Designing a minibinder against a fumarate and nitrate reduction regulator

The target is the fumarate and nitrate reduction regulatory protein from Hyphomicrobiales, or possibly one domain of it.

Target sequence: MLGTRSVIERLAQFLLNIGELYGDADGERIVVRRTITHGQIASMVGATRQWVTMKLDGFRKSGIISVTRQAIVIEKPDLLQTIVGREFDG

The starting minibinder, 90 residues long: SLSVEELIRAAESLDEAFSSDEGRESIARRLADNRDLREEFREAIRALLRSLRRAARSSSDPDDKERARSLYLRINDRIFDIFRWAKRLR

The predicted pose of the binder on its target:
Amino acid sequence: MLGTRSVIERLAQFLLNIGELYGDADGERIVVRRTITHGQIASMVGATRQWVTMKLDGFRKSGIISVTRQAIVIEKPDLLQTIVGREFDG
Amino acid sequence: SLSVEELIRAAESLDEAFSSDEGRESIARRLADNRDLREEFREAIRALLRSLRRAARSSSDPDDKERARSLYLRINDRIFDIFRWAKRLR
Repeated sequence: MLGTRSVIERLAQFLLNIGELYGDADGERIVVRRTITHGQIASMVGATRQWVTMKLDGFRKSGIISVTRQAIVIEKPDLLQTIVGREFDG
Repeated sequence: SLSVEELIRAAESLDEAFSSDEGRESIARRLADNRDLREEFREAIRALLRSLRRAARSSSDPDDKERARSLYLRINDRIFDIFRWAKRLR
């Protein structure tokens, strides 16, 4: 389908969205002090929980996000935006 | 400026229009055909999303906050697909 985004694009968009809804800016990074389960994310992006866990671990290892027990930190929001693309974003 | 109630009603109408593949395709085709309409629509959606974000973070009514969050996430998810679709139709 012409308009359908991949699951990785939806995951990147989801992270940016929770950054906008719940996050606080800390320099160039965004600190999201919310506990959102991998199962909840999986339901939102149309993936398995295991897939979400693996992809978030990949984002963490590449330095795009970091994760504590109480927060997800979006270290490099511009890289997430690159994954999402800019068809809507001005 | 819209009250939070008016904002939520407007956002719910858009969410409903975005809810089906047919509705999203119809919108995308209109946007593909007309650059001025496309830019006006983009700016209207951006303004709506900013207002929803503000309500989600700042409204004194917890029900309004939750509705605004849900609408923000749903509209954001769909709008990227619509604009990508419109670009591919051009």

The site includes a helical stretch of the target, roughly R5 to Y22, that mixes charged, polar and hydrophobic side chains, along with M44 and the tail around F88. The starting binder meets it with its third and fourth helices. All structures and binding effects here are computed predictions, and none comes from an experiment. Each variant makes changes to the binder in the best design so far.

What happens with I to V at position 45, R to W at position 57 and F to D at position 83? The variant severely underperforms the starting design in silico and is dropped. Binder I45 and F83 originally rest against target F88, while binder R57 bonds to the target backbone and pairs with its D24. The new complex cannot be modelled reliably, so the cause remains open.

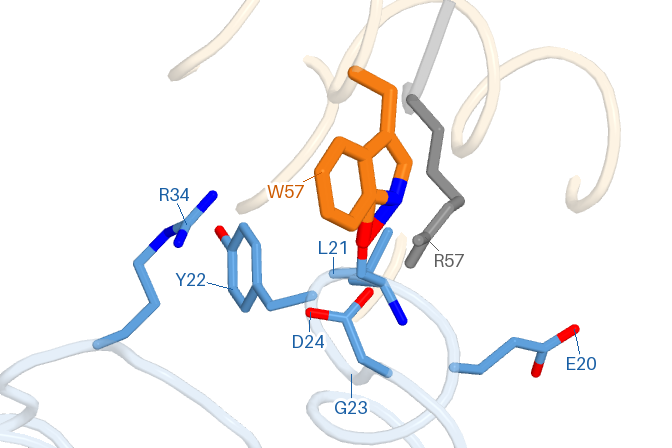
R to W at position 57, with the old side chain gray, the new one orange and target residues, including E20, L21 and D24, blue. These views use one predicted model apiece and draw its polar contacts as dashes; a bond that most other predictions lack is treated as absent in the text.

What does E to R at position 39 do alone? It is predicted to destabilize the complex greatly. Neither side chain keeps in contact with the target. Elsewhere, binder I45 and L49 lose target F88 and other contacts form, but these do not explain why the charge reversal costs so much.

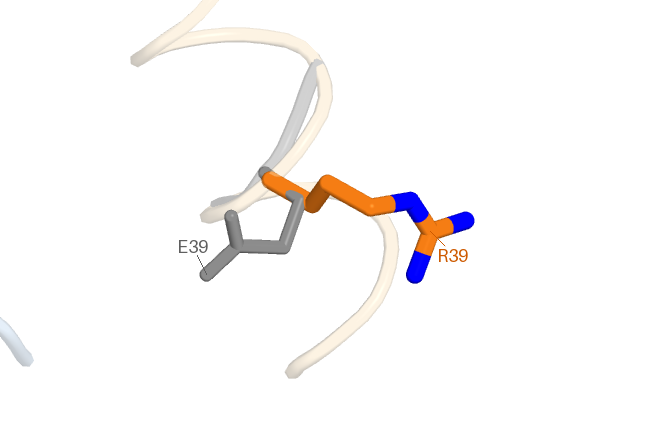
E to R at position 39, with the old binder laid onto the new pose and no target residue near enough to draw.

How about R to M at position 69, F to M at position 83 and R to A at position 84? This combination underperforms in silico. Binder M69 adds contact with target L21, but position 83 lets go of the target's tail, and position 84 loses its salt bridges to target E9 and E87. The binder shifts, and the losses plausibly outweigh the gain.

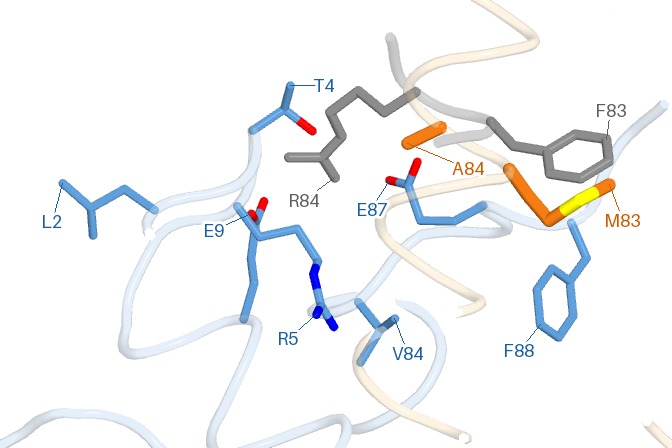
R to A at position 84 and F to M at position 83, near target E9, E87 and F88.

What follows from D to M at position 77? The change is predicted to stabilize the complex and is carried forward. The aspartate forms salt bridges with target R5 and R10, whereas methionine lies against target R10, Q13 and F14. The binder repositions, bringing its L73 to target I18 and its R74 to target M44. This patch seems to reward nonpolar packing more than charge pairing.

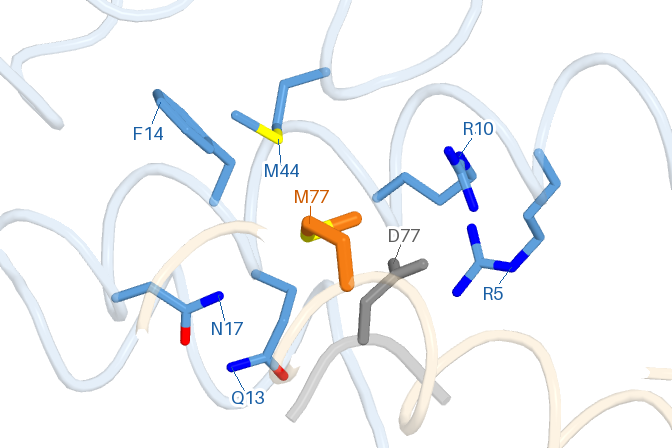
D to M at position 77, near target R5, R10, Q13 and F14.

How does L to F at position 73 fare with I to S at position 79? The pair underperforms badly in silico and is set aside. Binder F73 keeps the leucine's partners and adds target Y22, while position 79 has no lasting target contact in either form. Serine might weaken the binder's own helix packing, but the changes are not separated here.

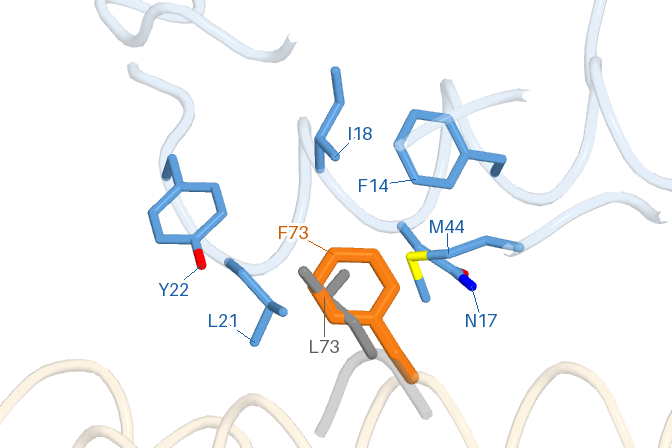
L to F at position 73, among target F14, I18, L21, Y22 and M44.

What comes of E to S at position 39, F to L at position 80 and F to S at position 83? The variant outperforms in silico and becomes the best design so far. Binder L80 still meets target E9, R10 and Q13, though no longer V84. Binder S83 reaches target E87 and hydrogen bonds to the backbone of target F88, where the phenylalanine it replaces has lost its hold. Binder L31 and F41 also close on that target ring, while S39 stays off the interface. A better seat for the tail may explain the shared gain.

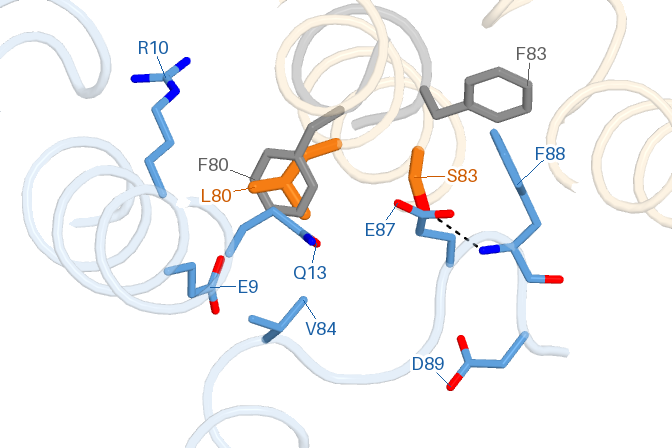
F to L at position 80 and F to S at position 83, near target E9, R10, Q13, E87 and F88.

What if L to F at position 73 comes with N to S at position 76? Together they are predicted to stabilize the complex, and both are kept. The ring adds target I18 to a largely hydrophobic patch that includes target F14, L21 and M44. Binder S76 touches target Q13 and hydrogen bonds to target N17, which the asparagine only leans on. A small polar neighbor may complement the larger ring, though neither earns the credit alone.

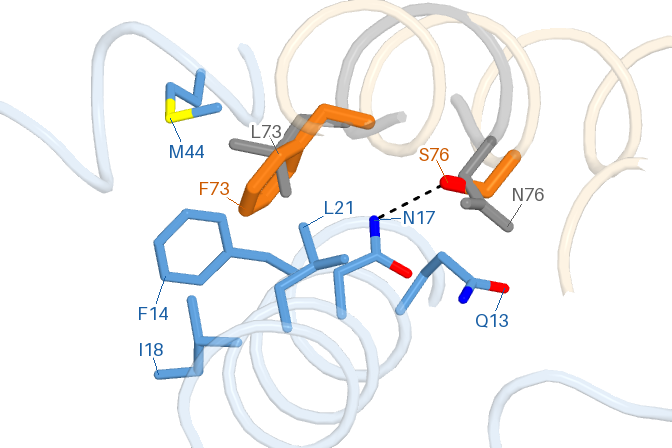
L to F at position 73 and N to S at position 76, with target Q13, F14, N17, I18, L21 and M44.

What is the effect of R to F at position 35, F to L at position 73 and M to R at position 77? Strong destabilization of the complex is predicted. Binder L73 loses target F14, I18 and M44. Binder R77 bonds to the backbone of target M44 but puts a positive charge beside target R10, so lost packing and repulsion are both plausible causes. Position 35 gives up only a faint contact with target G90.

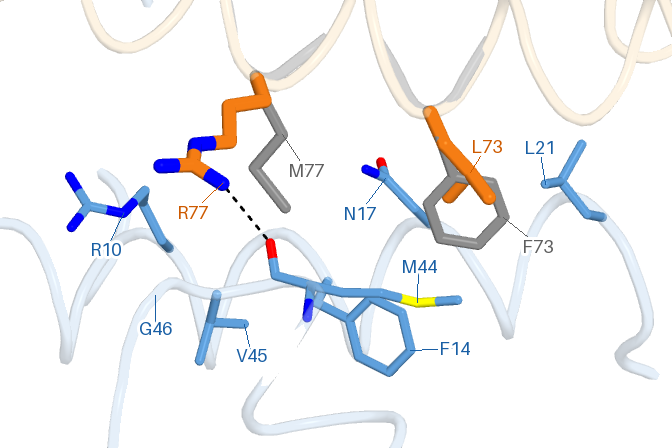
F to L at position 73 and M to R at position 77, near target R10, F14, L21 and M44.

How do R to I at position 84 and W to E at position 85 perform? Predicted stability is about the same, and the pair is not adopted. The salt bridge from position 84 to target E9 dwindles to a glancing contact, and position 85 stays unengaged. A new bond from binder K87 to the backbone of target R86 may compensate.

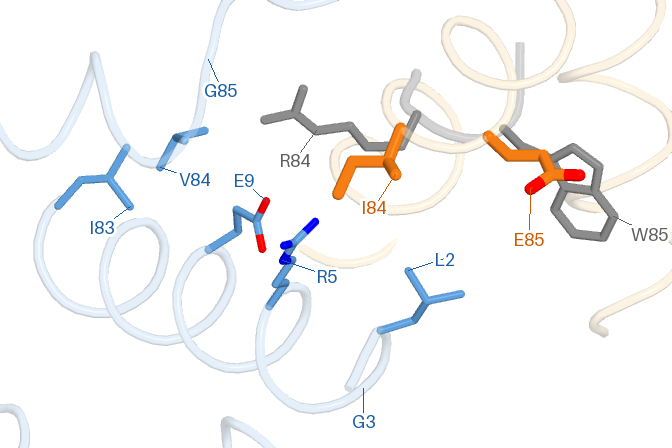
R to I at position 84 and W to E at position 85, near target R5, E9 and V84.

What about Y to L at position 72 with S to Y at position 83? In silico, this variant underperforms by a wide margin. Binder L72 keeps target L21 but loses N17 and E20. Binder Y83 still touches target F88 but lacks the serine's bond to its backbone. Binder R53 and R57 also lose bonds to the target backbone, suggesting that the disturbance spreads.

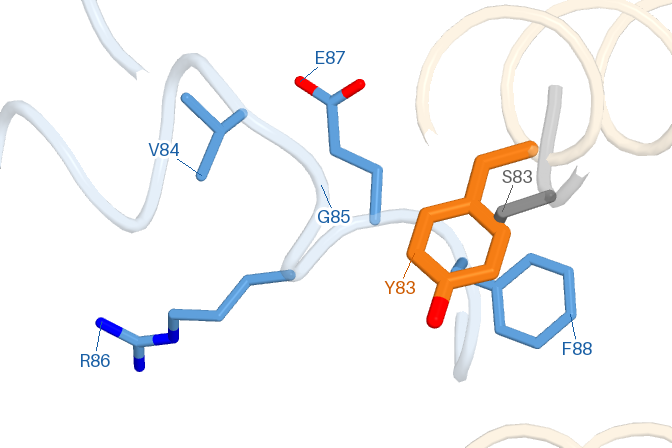
S to Y at position 83, beside target V84 through F88.

What does R to K at position 53 do? It leaves predicted stability essentially unchanged, and arginine stays. Lysine preserves the salt bridge to target E20, loses the bond to that residue's backbone and adds contact with target L21. The positive charge may be what matters most here.

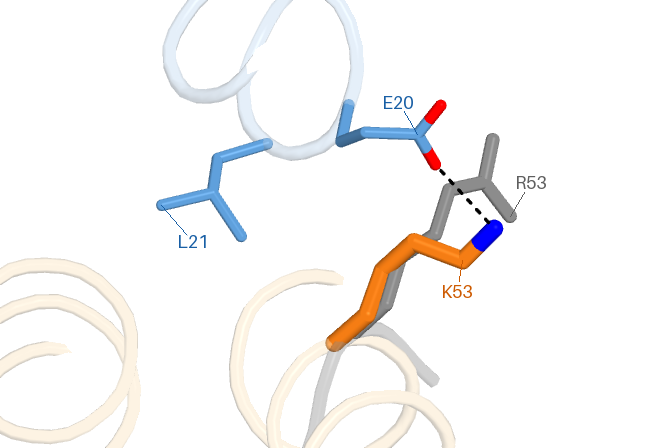
R to K at position 53, with target E20 and L21.

Where do R to E at position 35, F to V at position 73 and I to V at position 79 lead? They are predicted to destabilize the complex. Binder V73 reaches only target M44, binder V79 loses target F88, and position 35 no longer grazes target G90. The valines are probably too short to cover these hydrophobic surfaces.

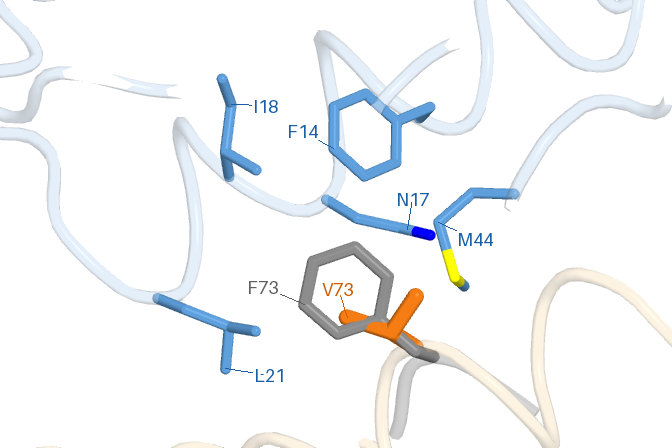
F to V at position 73, facing target F14, N17, I18, L21 and M44.

How does the design respond to R to A at position 69 and R to Y at position 90? It performs about equally in silico, and neither change is kept. Binder A69 only brushes target L21 and Y22, which the arginine lies against. Binder Y90 holds target D89 but releases G90. New contacts, such as binder F73 with target Y22, may offset the losses.

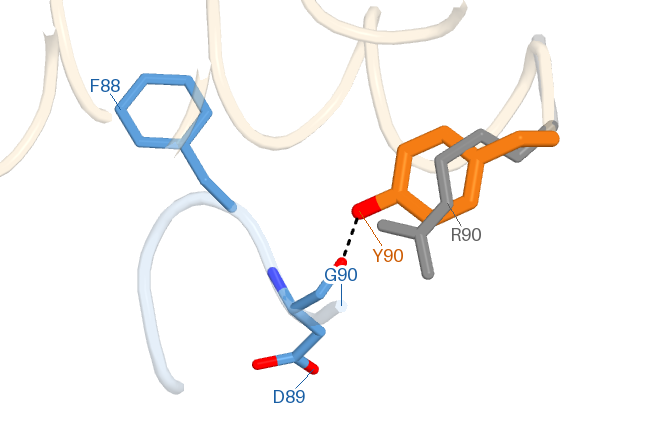
R to Y at position 90, near target F88, D89 and G90.

What results from Y to R at position 72, F to L at position 73 and W to T at position 85? The variant underperforms drastically in silico. It removes the aromatic rings that together cover target F14, N17, I18, E20, L21 and M44, while binder W85 has no regular partner to lose. No dependable arrangement of the complex emerges, so blaming the lost rings is an inference.

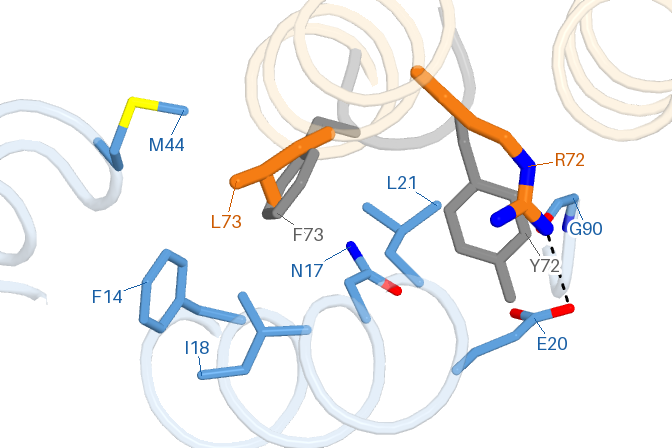
F to L at position 73 and Y to R at position 72, near target F14, N17, E20 and L21.

And M to F at position 77 with W to E at position 85? This variant outperforms the best design so far in silico and takes its place. Binder F77 retains target R10, Q13 and F14 and extends to M44, while position 85 remains free of the target. Fuller packing by the ring is a likely explanation, although that change is not tested alone.

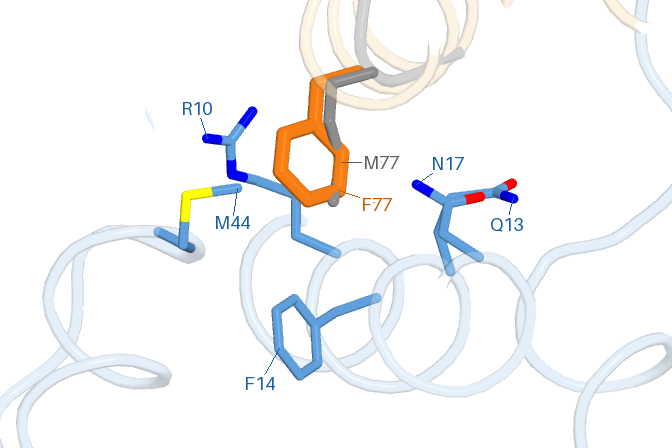
M to F at position 77, with target R10, Q13, F14 and M44.

What happens with Y to R at position 72, F to M at position 77 and R to I at position 84? They are predicted to destabilize the complex sharply. The replaced residues contact target N17 and L21, the patch around target F14, and target S6 and E9, respectively, but the new placement is too uncertain to interpret. Binder M77 and I84 are tolerated in earlier variants, so suspicion falls on R72.

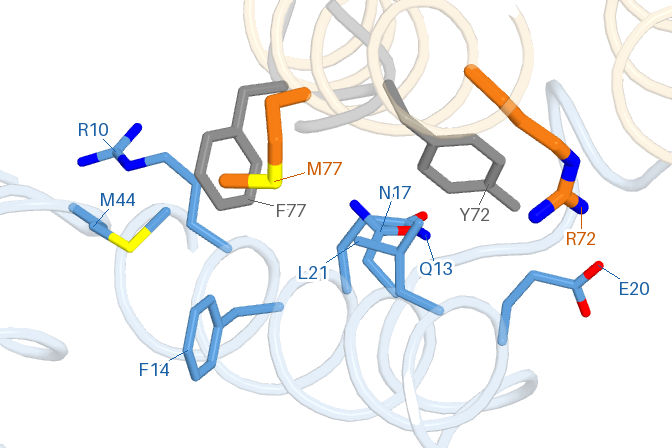
F to M at position 77 and Y to R at position 72, near target R10, F14, N17 and L21.

How does Y to M at position 72 fare alongside R to T at position 90? The pair underperforms in silico. Methionine keeps the tyrosine's contacts with target N17 and L21, but threonine loses the bonds to the backbone of target D89 and G90. Binder R42, R53 and R57 also lose bonds to the target backbone, and either change could be responsible.

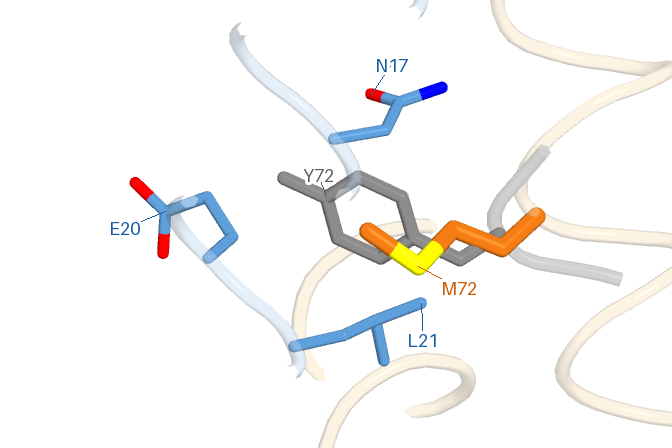
Y to M at position 72, beside target N17, E20 and L21.

What is the effect of D to N at position 81? The variant comes out about level in silico, so aspartate remains. It only skims target S6 and R10, and asparagine makes no lasting contact, suggesting that this charge contributes little.

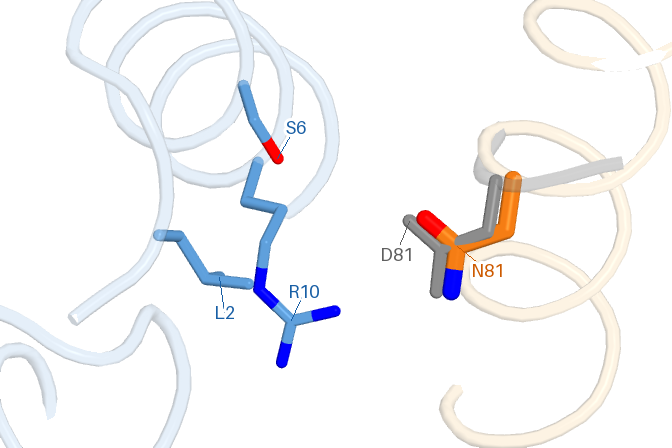
D to N at position 81, near target L2, S6 and R10.

What does S to A at position 83 do? Predicted stability hardly moves, and serine is retained. Alanine cannot make the side-chain bond to the backbone of target F88, yet it fits against target E87 and F88. Small size may therefore matter more than the hydroxyl.

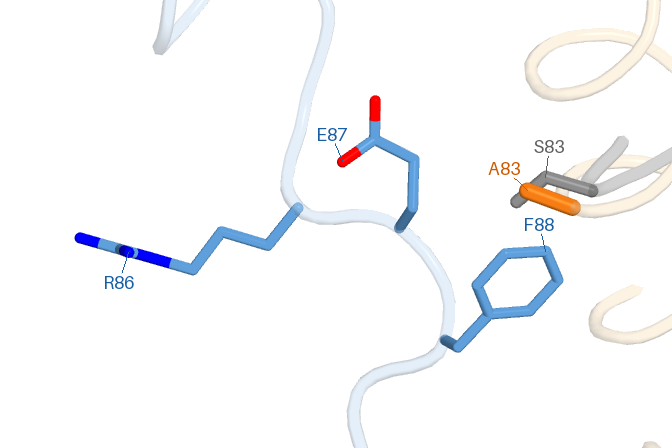
S to A at position 83, with target R86, E87 and F88.

The overall best design is the variant that introduces F77 and E85, and it far outperforms the start in silico, with a confidently modelled interface. Its net changes are E to S at position 39, L to F at position 73, N to S at position 76, D to F at position 77, F to L at position 80, F to S at position 83 and W to E at position 85.

Final sequence: SLSVEELIRAAESLDEAFSSDEGRESIARRLADNRDLRSEFREAIRALLRSLRRAARSSSDPDDKERARSLYFRISFRILDISREAKRLR

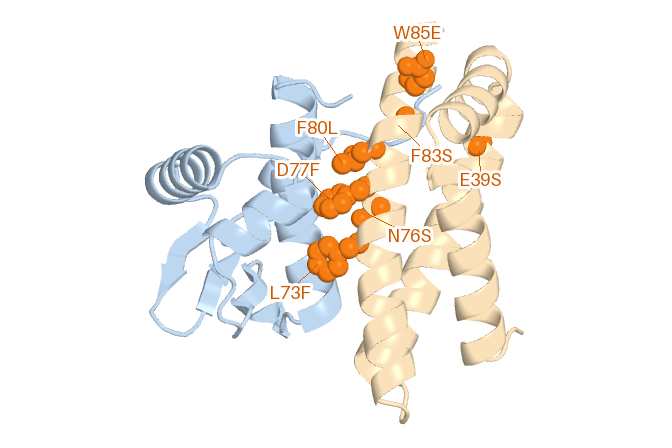
The whole final complex, with the target pale blue, the binder pale orange and side chains that differ from the start as orange spheres.

What does this target want from a binder? The predictions favor a hydrophobic face on the binder's fourth helix. Its F73 and F77 cover the patch around target F14 and M44, its Y72 lies on target N17 and L21, and its L80 meets target E9, R10 and Q13. Among them, the small polar S76 bonds to target N17. The target's F88 nestles among binder L31, F41, I79 and I82, with serine or alanine suiting position 83. At the edge, positive side chains at binder positions 53 and 57 pair with target E20 and D24, and lysine serves about as well as arginine at 53.

Binder positions 69, 81, 84 and 85 look more forgiving. The predictions argue against aspartate or arginine at 77, smaller side chains at 73 and 79, tyrosine or aspartate at 83, and replacing Y72, though most of this evidence comes from combined changes. They also disfavor arginine at 39, even though it makes no steady contact with the target.